# Mutating an antibody Fv against GlpE

The target is the thiosulfate sulfurtransferase GlpE from Pasteurellaceae: MTTDIATVTAQQAWQQVQDNQAVLLDIRDLKNFSYRHPPQAFHLTNQSYGEFLDRYDYDFPILVMCYHGVSSLNVAHFLIEQGFDHVASVQGGFEGWLRAGLPYESDLQSE

The starting Fv, with heavy (HC) and light (LC) chains each numbered sequentially: VH: QVQLVQSGAEVKKPGSSVKVSCKASGYTSRIVFYHWVRQAPGQGLEWMGEIFLLNDDTDYNQRFKGRVTITADESTSTAYMELSSLRSEDTAVYYCARQDGRSENYFDIWGQGTLVTVSS VL: DIVMTQTPLSLSVTPGQPASISCRSSQSPLFNINGSNPHWYLQKPGQSPQLLIYEGSPRFSGVPDRFSGSGSGTDFTLKISRVEAEDVGVYYCMQKSESTITFGQGTKLEIK

Predicted complex (target, then binder):
């Protein structure tokens, strides 16, 4: 089941996003996303799902990221069921992203 | 080690308010959520609301609409929950719980609980 | 609001025997994109709840490996491979959807 979902490392995900070869979907809640998130990540929510469908064809590669890399497997499976041809989960999630030393952005004002 | 220490038990009359405190001791971060969860005698857990310590952003369970106010004092690492217009049905143990703001939505540390008894 | 339905609500287990507790979320994956898989807590008699399993399957620090979580979609399971006396208490699953957190009704585990 979840072991059948393709995965990529955080470094691989960042490379594909920088090369415009995939879109990174961050599925963490808004407060966690606003605190820190990968550059160029699309914050996928129930509210933004329509925009996501408008912007990306079903054959465009999709990378799904949560915090630990567990919940993203379920969402990746859901997207495959909806007809997306190329969906992978980011191994280790945003925790792994930070461990890999990859860049991030914040929407929060620092005090 | 981080611990959450709550204020002591309270006995209240119907119609009054109660304010329970939850102080974090040990290493703490501004990047945390504090949650309030109550448990009526013999019943399950009921989530009341949350506050994000960094910016005081709050969310509440709509079942308590307008009766619950959650605040925090970052300088003392203390969160507060005030429940107004108390009824006998509000008799419960009130827990605070911590969520690391960098993780998904689970509570890694719980306070010891505060019994609030509402009786005439 | 999500409804988290646990089954069974009560369980009596002979020490050394396995136990299994189910948790079902009422919300479809589309309405729970930003939610994690359910988390599992144990509340031992007279104590505060403590985290066992987060995001459906990983064990929290210090939790014995006889506890395991599994499941996907809306159906999740907590298993105890061999129940011990210290496992007595009430087990709760919990899930967040949007801004609301919901607990299951609880499953009381007793030793017989």
């Amino acid at each position: 089941m979840t072991t059948d979902i393709a995965t990529v490392t955080a470094q691989q995900a960042w490379q594909q996003v920088q090369d415009n070869q995939a879109v990174l979907l961050d599925i963490r809640d808004l407060k966690n996303f606003s605190y820190r998130h990968p550059p160029q990540a699309f914050h996928l929510t129930n509210q933004s799902y329509g925009e996501f469908l408008d912007r990306y064809d079903y054959d465009f590669p999709i990378l799904v990221m949560c915090y630990h890399g567990v919940s993203s497997l379920n969402v990746a499976h859901f997207l495959i069921e909806q007809g997306f041809d190329h969906v992978a989960s980011v191994q280790g999630g945003f925790e792994g992203w930070l461990r890999a030393g990859l860049p991030y952005e914040s929407d929060l004002q620092s005090e | 080690q981080v611990q959450l220490v709550q204020s002591g038990a309270e006995v209240k009359k119907p119609g009054s308010s109660v304010k329970v405190s939850c102080k974090a001791s040990g290493y703490t971060s501004r990047i945390v959520f504090y949650h309030w969860v109550r448990q009526a005698p013999g019943q399950g857990l009921e989530w009341m609301g949350e506050i994000f310590l960094l910016n005081d952003d709050t969310d509440y369970n709509q079942r308590f609409k307008g009766r619950v106010t959650i605040t925090a004092d970052e300088s003392t690492s203390t969160a507060y929950m005030e429940l107004s217009s108390l009824r006998s049905e509000d008799t419960a143990v009130y827990y605070c719980a911590r969520q690391d703001g960098r993780s998904e939505n689970y509570f890694d540390i719980w306070g010891q609980g505060t019994l609030v008894t509402v009786s005439s | 609001d999500i409804v988290m339905t646990q089954t069974p609500l009560s369980l009596s287990v002979t020490p050394g025997q396995p136990a299994s507790i189910s948790c079902r979320s009422s919300q479809s994956p589309l309405f729970n994109i930003n939610g994690s898989n359910p988390h599992w807590y144990l509340q031992k008699p007279g104590q505060s709840p403590q985290l066992l399993i987060y995001e459906g399957s990983p064990r929290f620090s210090g939790v014995p490996d006889r506890f395991s979580g599994s499941g996907s979609g809306t159906d999740f399971t907590l298993k105890i491979s061999r129940v011990e006396a210290e496992d007595v208490g009430v087990y709760y699953c919990m899930q967040k959807s949007e801004s609301t957190i919901t607990f299951g009704q609880g499953t009381k585990l007793e030793i017989k």

Every structure and outcome here is a computer prediction, and no binding has been measured.

## HC I31Y, LC N34F and LC Y54H

The first candidate combines HC I31Y, LC N34F and LC Y54H, and it ranks lower than the starting Fv, which remains the current lead. Originally, HC I31 rests against target Y35, while LC N34 hydrogen-bonds to the backbone of target I27 and L44 and touches T45. Framework residue LC Y54 has no stable contact. The mutant cannot be placed reliably on the target, so no single mutation can be blamed.

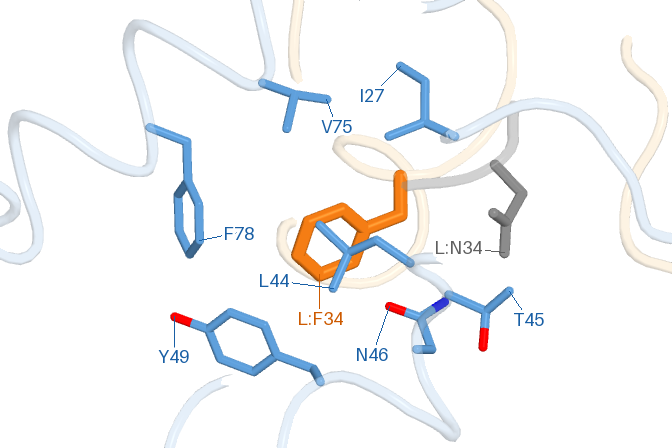
LC N34F near target I27, L44 and T45, with the old side chain gray, the new one orange and target residues blue. Only one of the repeated predictions is pictured each time, with dashes for its possible hydrogen bonds; a bond that most other predictions lack is treated as absent in the text.

## HC S103R

HC S103R scores below the current lead and is dropped. The serine, in CDR-H3, only grazes target N32 and Y67. A long, charged arginine may be hard to accommodate there, but the modelled complex is too uncertain to confirm this.

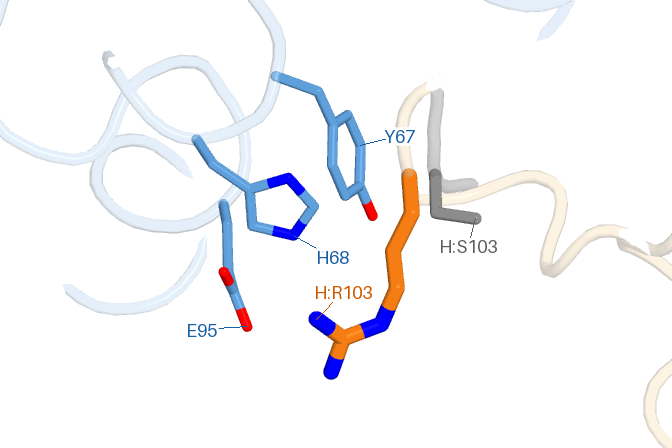
HC S103R beside target Y67, H68 and E95.

## HC Y106P

With HC Y106P, the ranking is essentially unchanged, and tyrosine stays. Proline gives up this CDR-H3 position's contact with target H68, and HC R102 and E104 each lose an interaction with target Y67. Meanwhile, HC E104 gains a salt bridge to target R28 and a hydrogen bond to N32, which may offset the losses.

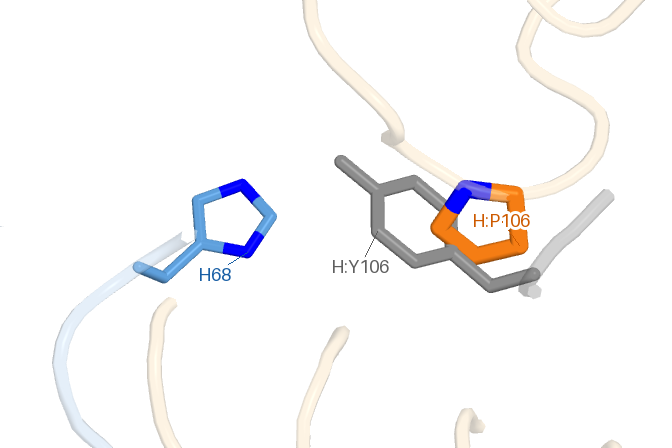
HC Y106P next to target H68.

## LC P58F

LC P58F scores level with the current lead and is not kept. Proline and phenylalanine both lie against target V70 from CDR-L2, so the larger ring finds no additional partner. A new contact between HC L54 and target L108 brings no evident benefit.

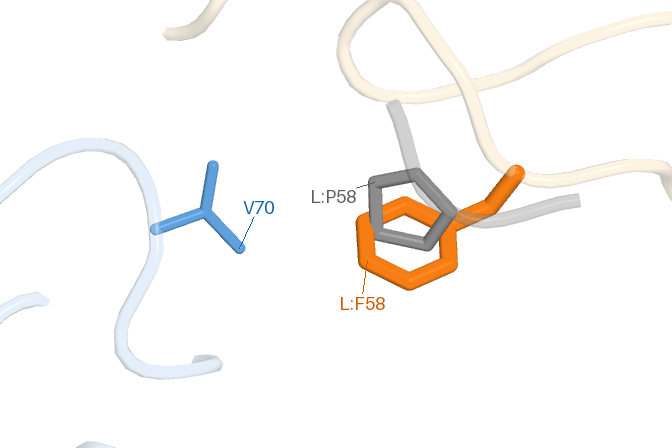
LC P58F with target V70.

## LC F31L

LC F31L is predicted to boost binding, and this candidate becomes the current lead. Either residue makes the same CDR-L1 hydrogen bond to target N46 through its own backbone. The gains appear elsewhere: LC I33 meets target T45, LC N37 meets target S71, and the LC G73 backbone hydrogen-bonds to target N74. The smaller leucine may let the light chain settle more closely.

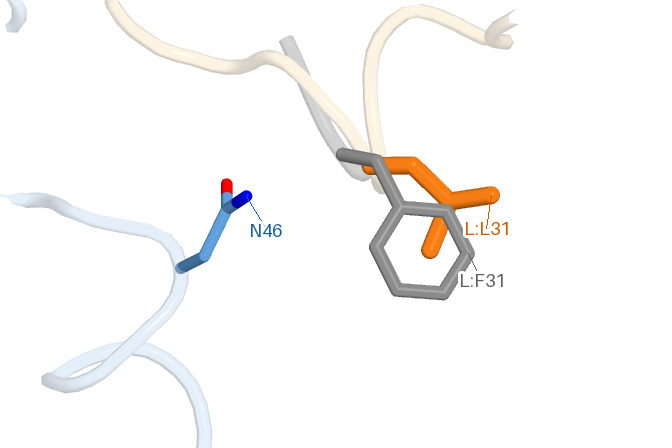
LC F31L alongside target N46.

## HC G101I

The candidate carrying HC G101I ranks far higher and takes over as the current lead. Glycine at this CDR-H3 position hardly reaches target N32. Isoleucine presses against both N32 and Y35 in a target helix, and its backbone hydrogen-bonds to N32. A branched, nonpolar side chain probably fills empty space and may also steady the loop.

LC L30 gains a contact with target Q82 as well. Together these changes apparently outweigh the loss of the HC S103 bond to target N32 and of two interactions with target H68, from HC Y106 and LC E55.

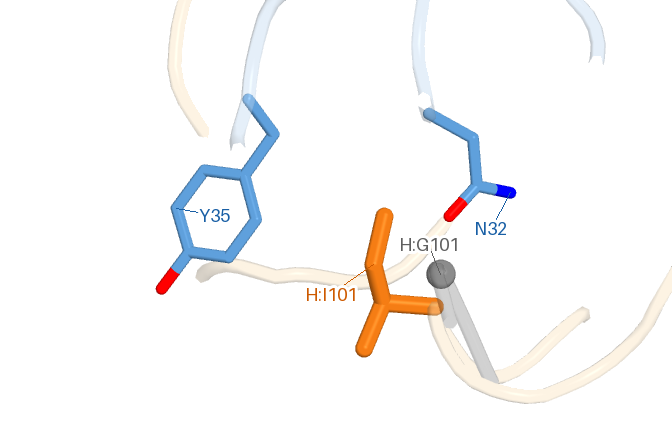
HC G101I with target N32 and Y35.

## HC F33I, HC E104G and LC E98Q

Together, HC F33I, HC E104G and LC E98Q score above the current lead, and all three are carried forward. In CDR-H1, HC I33 keeps the contact that phenylalanine makes with target K31. In CDR-H3, glycine surrenders the glutamate's packing against target Y67 and its hydrogen bond to that residue's backbone. In CDR-L3, LC Q98 loses a marginal contact with target N46.

Nearby, HC R102 shifts from target Y67 to Y35 and the HC S103 backbone bonds to target H68, while LC E55 lets go of target V70 and S71. Glycine may permit a more favorable loop shape, but the mutations' contributions cannot be separated.

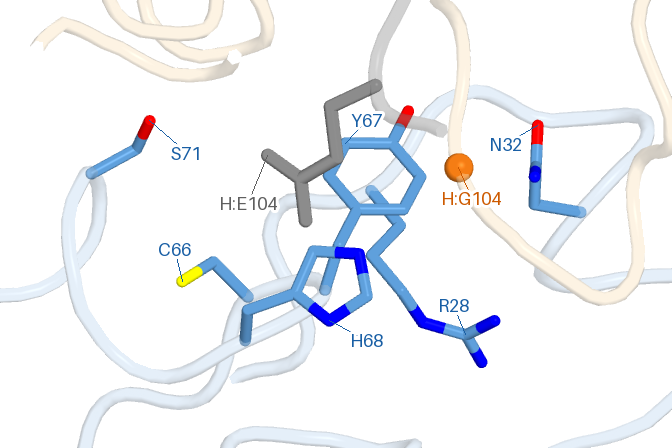
HC E104G among target R28, N32, Y67, H68 and S71.

## HC N55D, LC I33V and LC S36A

Combining HC N55D, LC I33V and LC S36A is predicted to diminish binding sharply, so the current lead stands. In CDR-L1, LC I33 nestles among target I27, L44, T45, N46 and Y49, with a backbone hydrogen bond to N46. Valine retains only the L44 contact. LC N34 also loses its bonds to the target backbone, and LC N37 its bond to target S71.

LC S36A removes faint contacts with target Y67 and S71, while HC position 55 in CDR-H2 has no steady partner in either form. The shorter valine is a plausible cause of the loosened loop, although it is not tested alone.

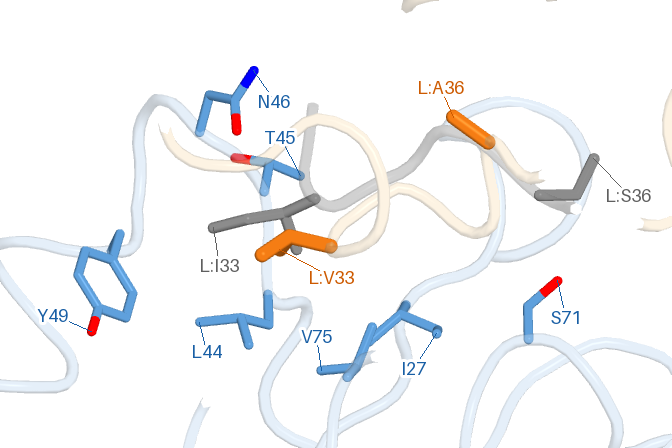
LC I33V and LC S36A near target I27, L44, N46, Y49 and S71.

## HC I31D

HC I31D ranks lower than the current lead, so isoleucine stays. Aspartate preserves the CDR-H1 contact with target Y35 and even adds a hydrogen bond to it. HC L54 and LC S36 gain contacts too, but HC I33 parts from target K31. That loss, or the cost of stripping water from a charged group, may exceed the value of the new bond.

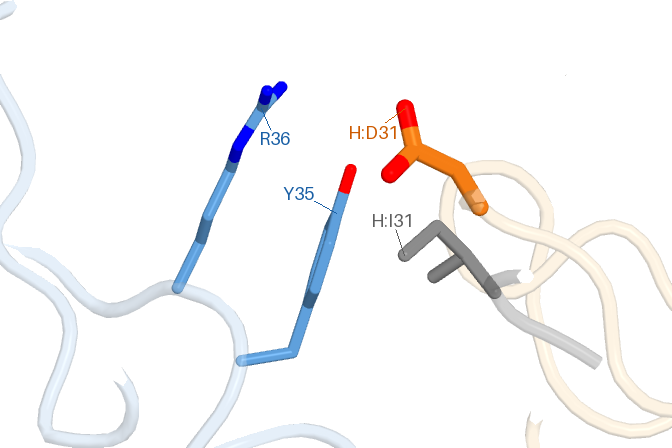
HC I31D beside target Y35 and R36.

## HC D59L

HC D59L makes little difference to the ranking and is set aside. Leucine removes a CDR-H2 salt bridge to target K31, and the bridge from HC E50 goes with it, while LC Q98 gains a hydrogen bond to target Q47. Either that bond compensates or these charge pairs contribute little, as is common when water competes for them.

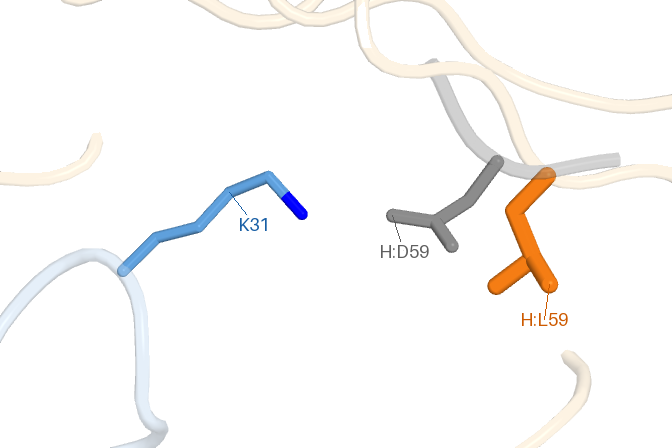
HC D59L next to target K31.

## LC N34T

LC N34T scores far below the current lead and is rejected. The asparagine amide hydrogen-bonds to the backbone of target I27 and L44, whereas threonine keeps only the contact with T45. The neighboring LC I33 also loses its backbone bond to target N46, and new contacts from HC L54 and LC K96 do not make up the difference. Threonine is polar too, but it probably lacks the reach and the paired donor and acceptor needed to anchor CDR-L1.

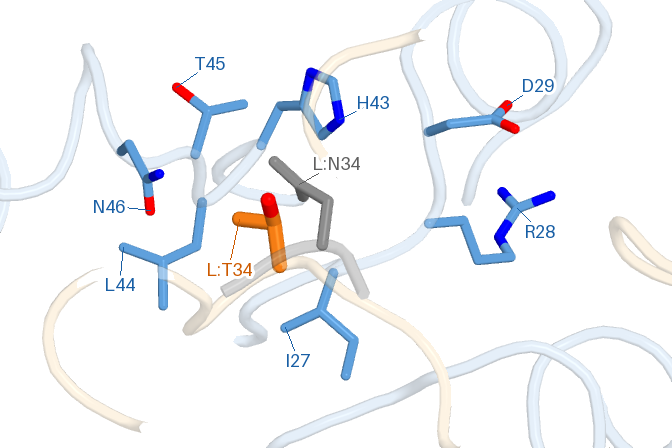
LC N34T among target I27, L44, T45 and N46.

## LC Y54I

The LC Y54I candidate roughly ties with the current lead, which is retained. This framework tyrosine now leans on target H68, and isoleucine only brushes it. LC E55 regains its contact with target V70, possibly balancing a small loss.

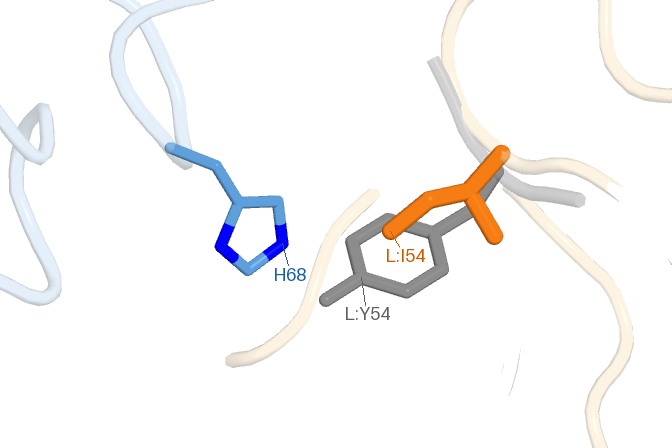
LC Y54I alongside target H68.

## LC P29W

LC P29W is predicted to diminish binding and is not adopted. Proline touches target F78, while tryptophan reaches both F78 and V75 on the same helix. The contacts therefore do not explain the result. Proline's rigid ring may help hold CDR-L1 in shape.

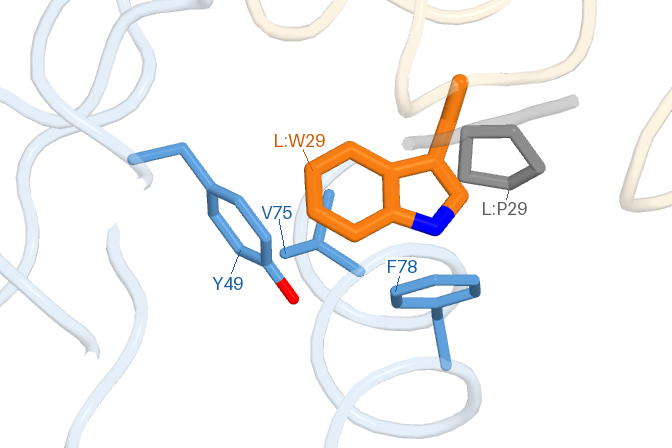
LC P29W with target Y49, V75 and F78.

## HC D56N

HC D56N ranks about even with the current lead and is left out. Neither residue at this CDR-H2 position engages the target consistently, which may be why removing the charge matters little.

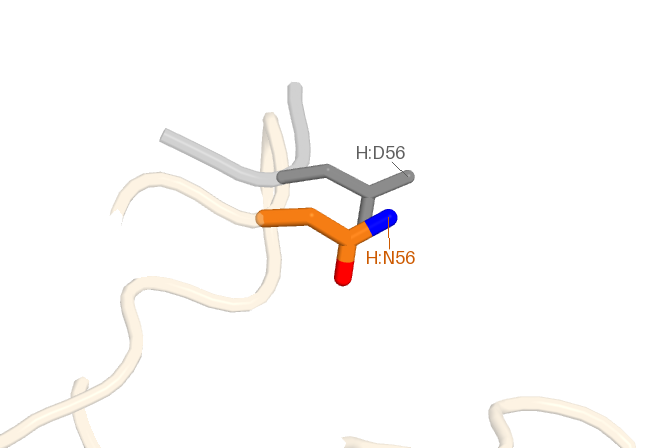
HC D56N, with no target residue close enough to be drawn.

## The final Fv

The best design overall carries LC F31L, HC G101I, HC F33I, HC E104G and LC E98Q. It ranks far higher than the starting Fv, and its interface is predicted with confidence.

Its sequence is: VH: QVQLVQSGAEVKKPGSSVKVSCKASGYTSRIVIYHWVRQAPGQGLEWMGEIFLLNDDTDYNQRFKGRVTITADESTSTAYMELSSLRSEDTAVYYCARQDIRSGNYFDIWGQGTLVTVSS VL: DIVMTQTPLSLSVTPGQPASISCRSSQSPLLNINGSNPHWYLQKPGQSPQLLIYEGSPRFSGVPDRFSGSGSGTDFTLKISRVEAEDVGVYYCMQKSQSTITFGQGTKLEIK

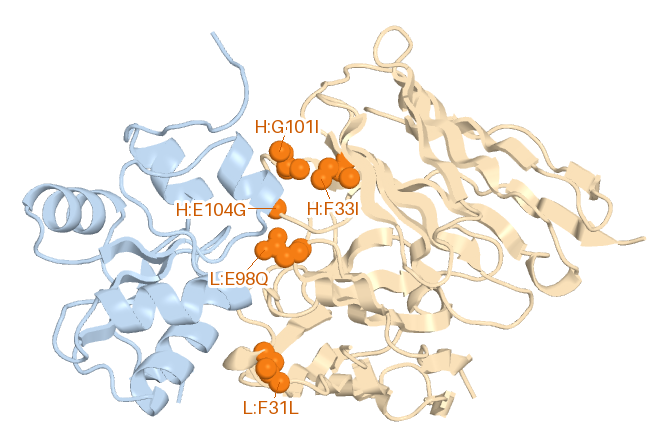
The whole final complex, with the target pale blue, the binder pale orange and side chains that differ from the start as orange spheres.

## What GlpE wants from a binder

The predictions favor a closely fitted CDR-L1. Asparagine at LC 34 bonds to the backbone of target I27 and L44, and isoleucine at LC 33 fills the adjoining surface up to target Y49, though the evidence for isoleucine comes from a combined change. Leucine is preferred to phenylalanine at LC 31, and proline to tryptophan at LC 29.

On the heavy chain, the predictions favor nonpolar side chains around target Y35, with isoleucine at HC 101 and HC 31. HC I33, HC G104 and LC Q98 are supported only as a set. The salt bridges to target K31 and the aromatic contacts with target H68 appear more negotiable.

The predictions argue against shortening the CDR-L1 anchors, putting aspartate at HC 31 or putting arginine at HC 103. Extra bulk or an added hydrogen bond does not by itself raise a candidate's rank.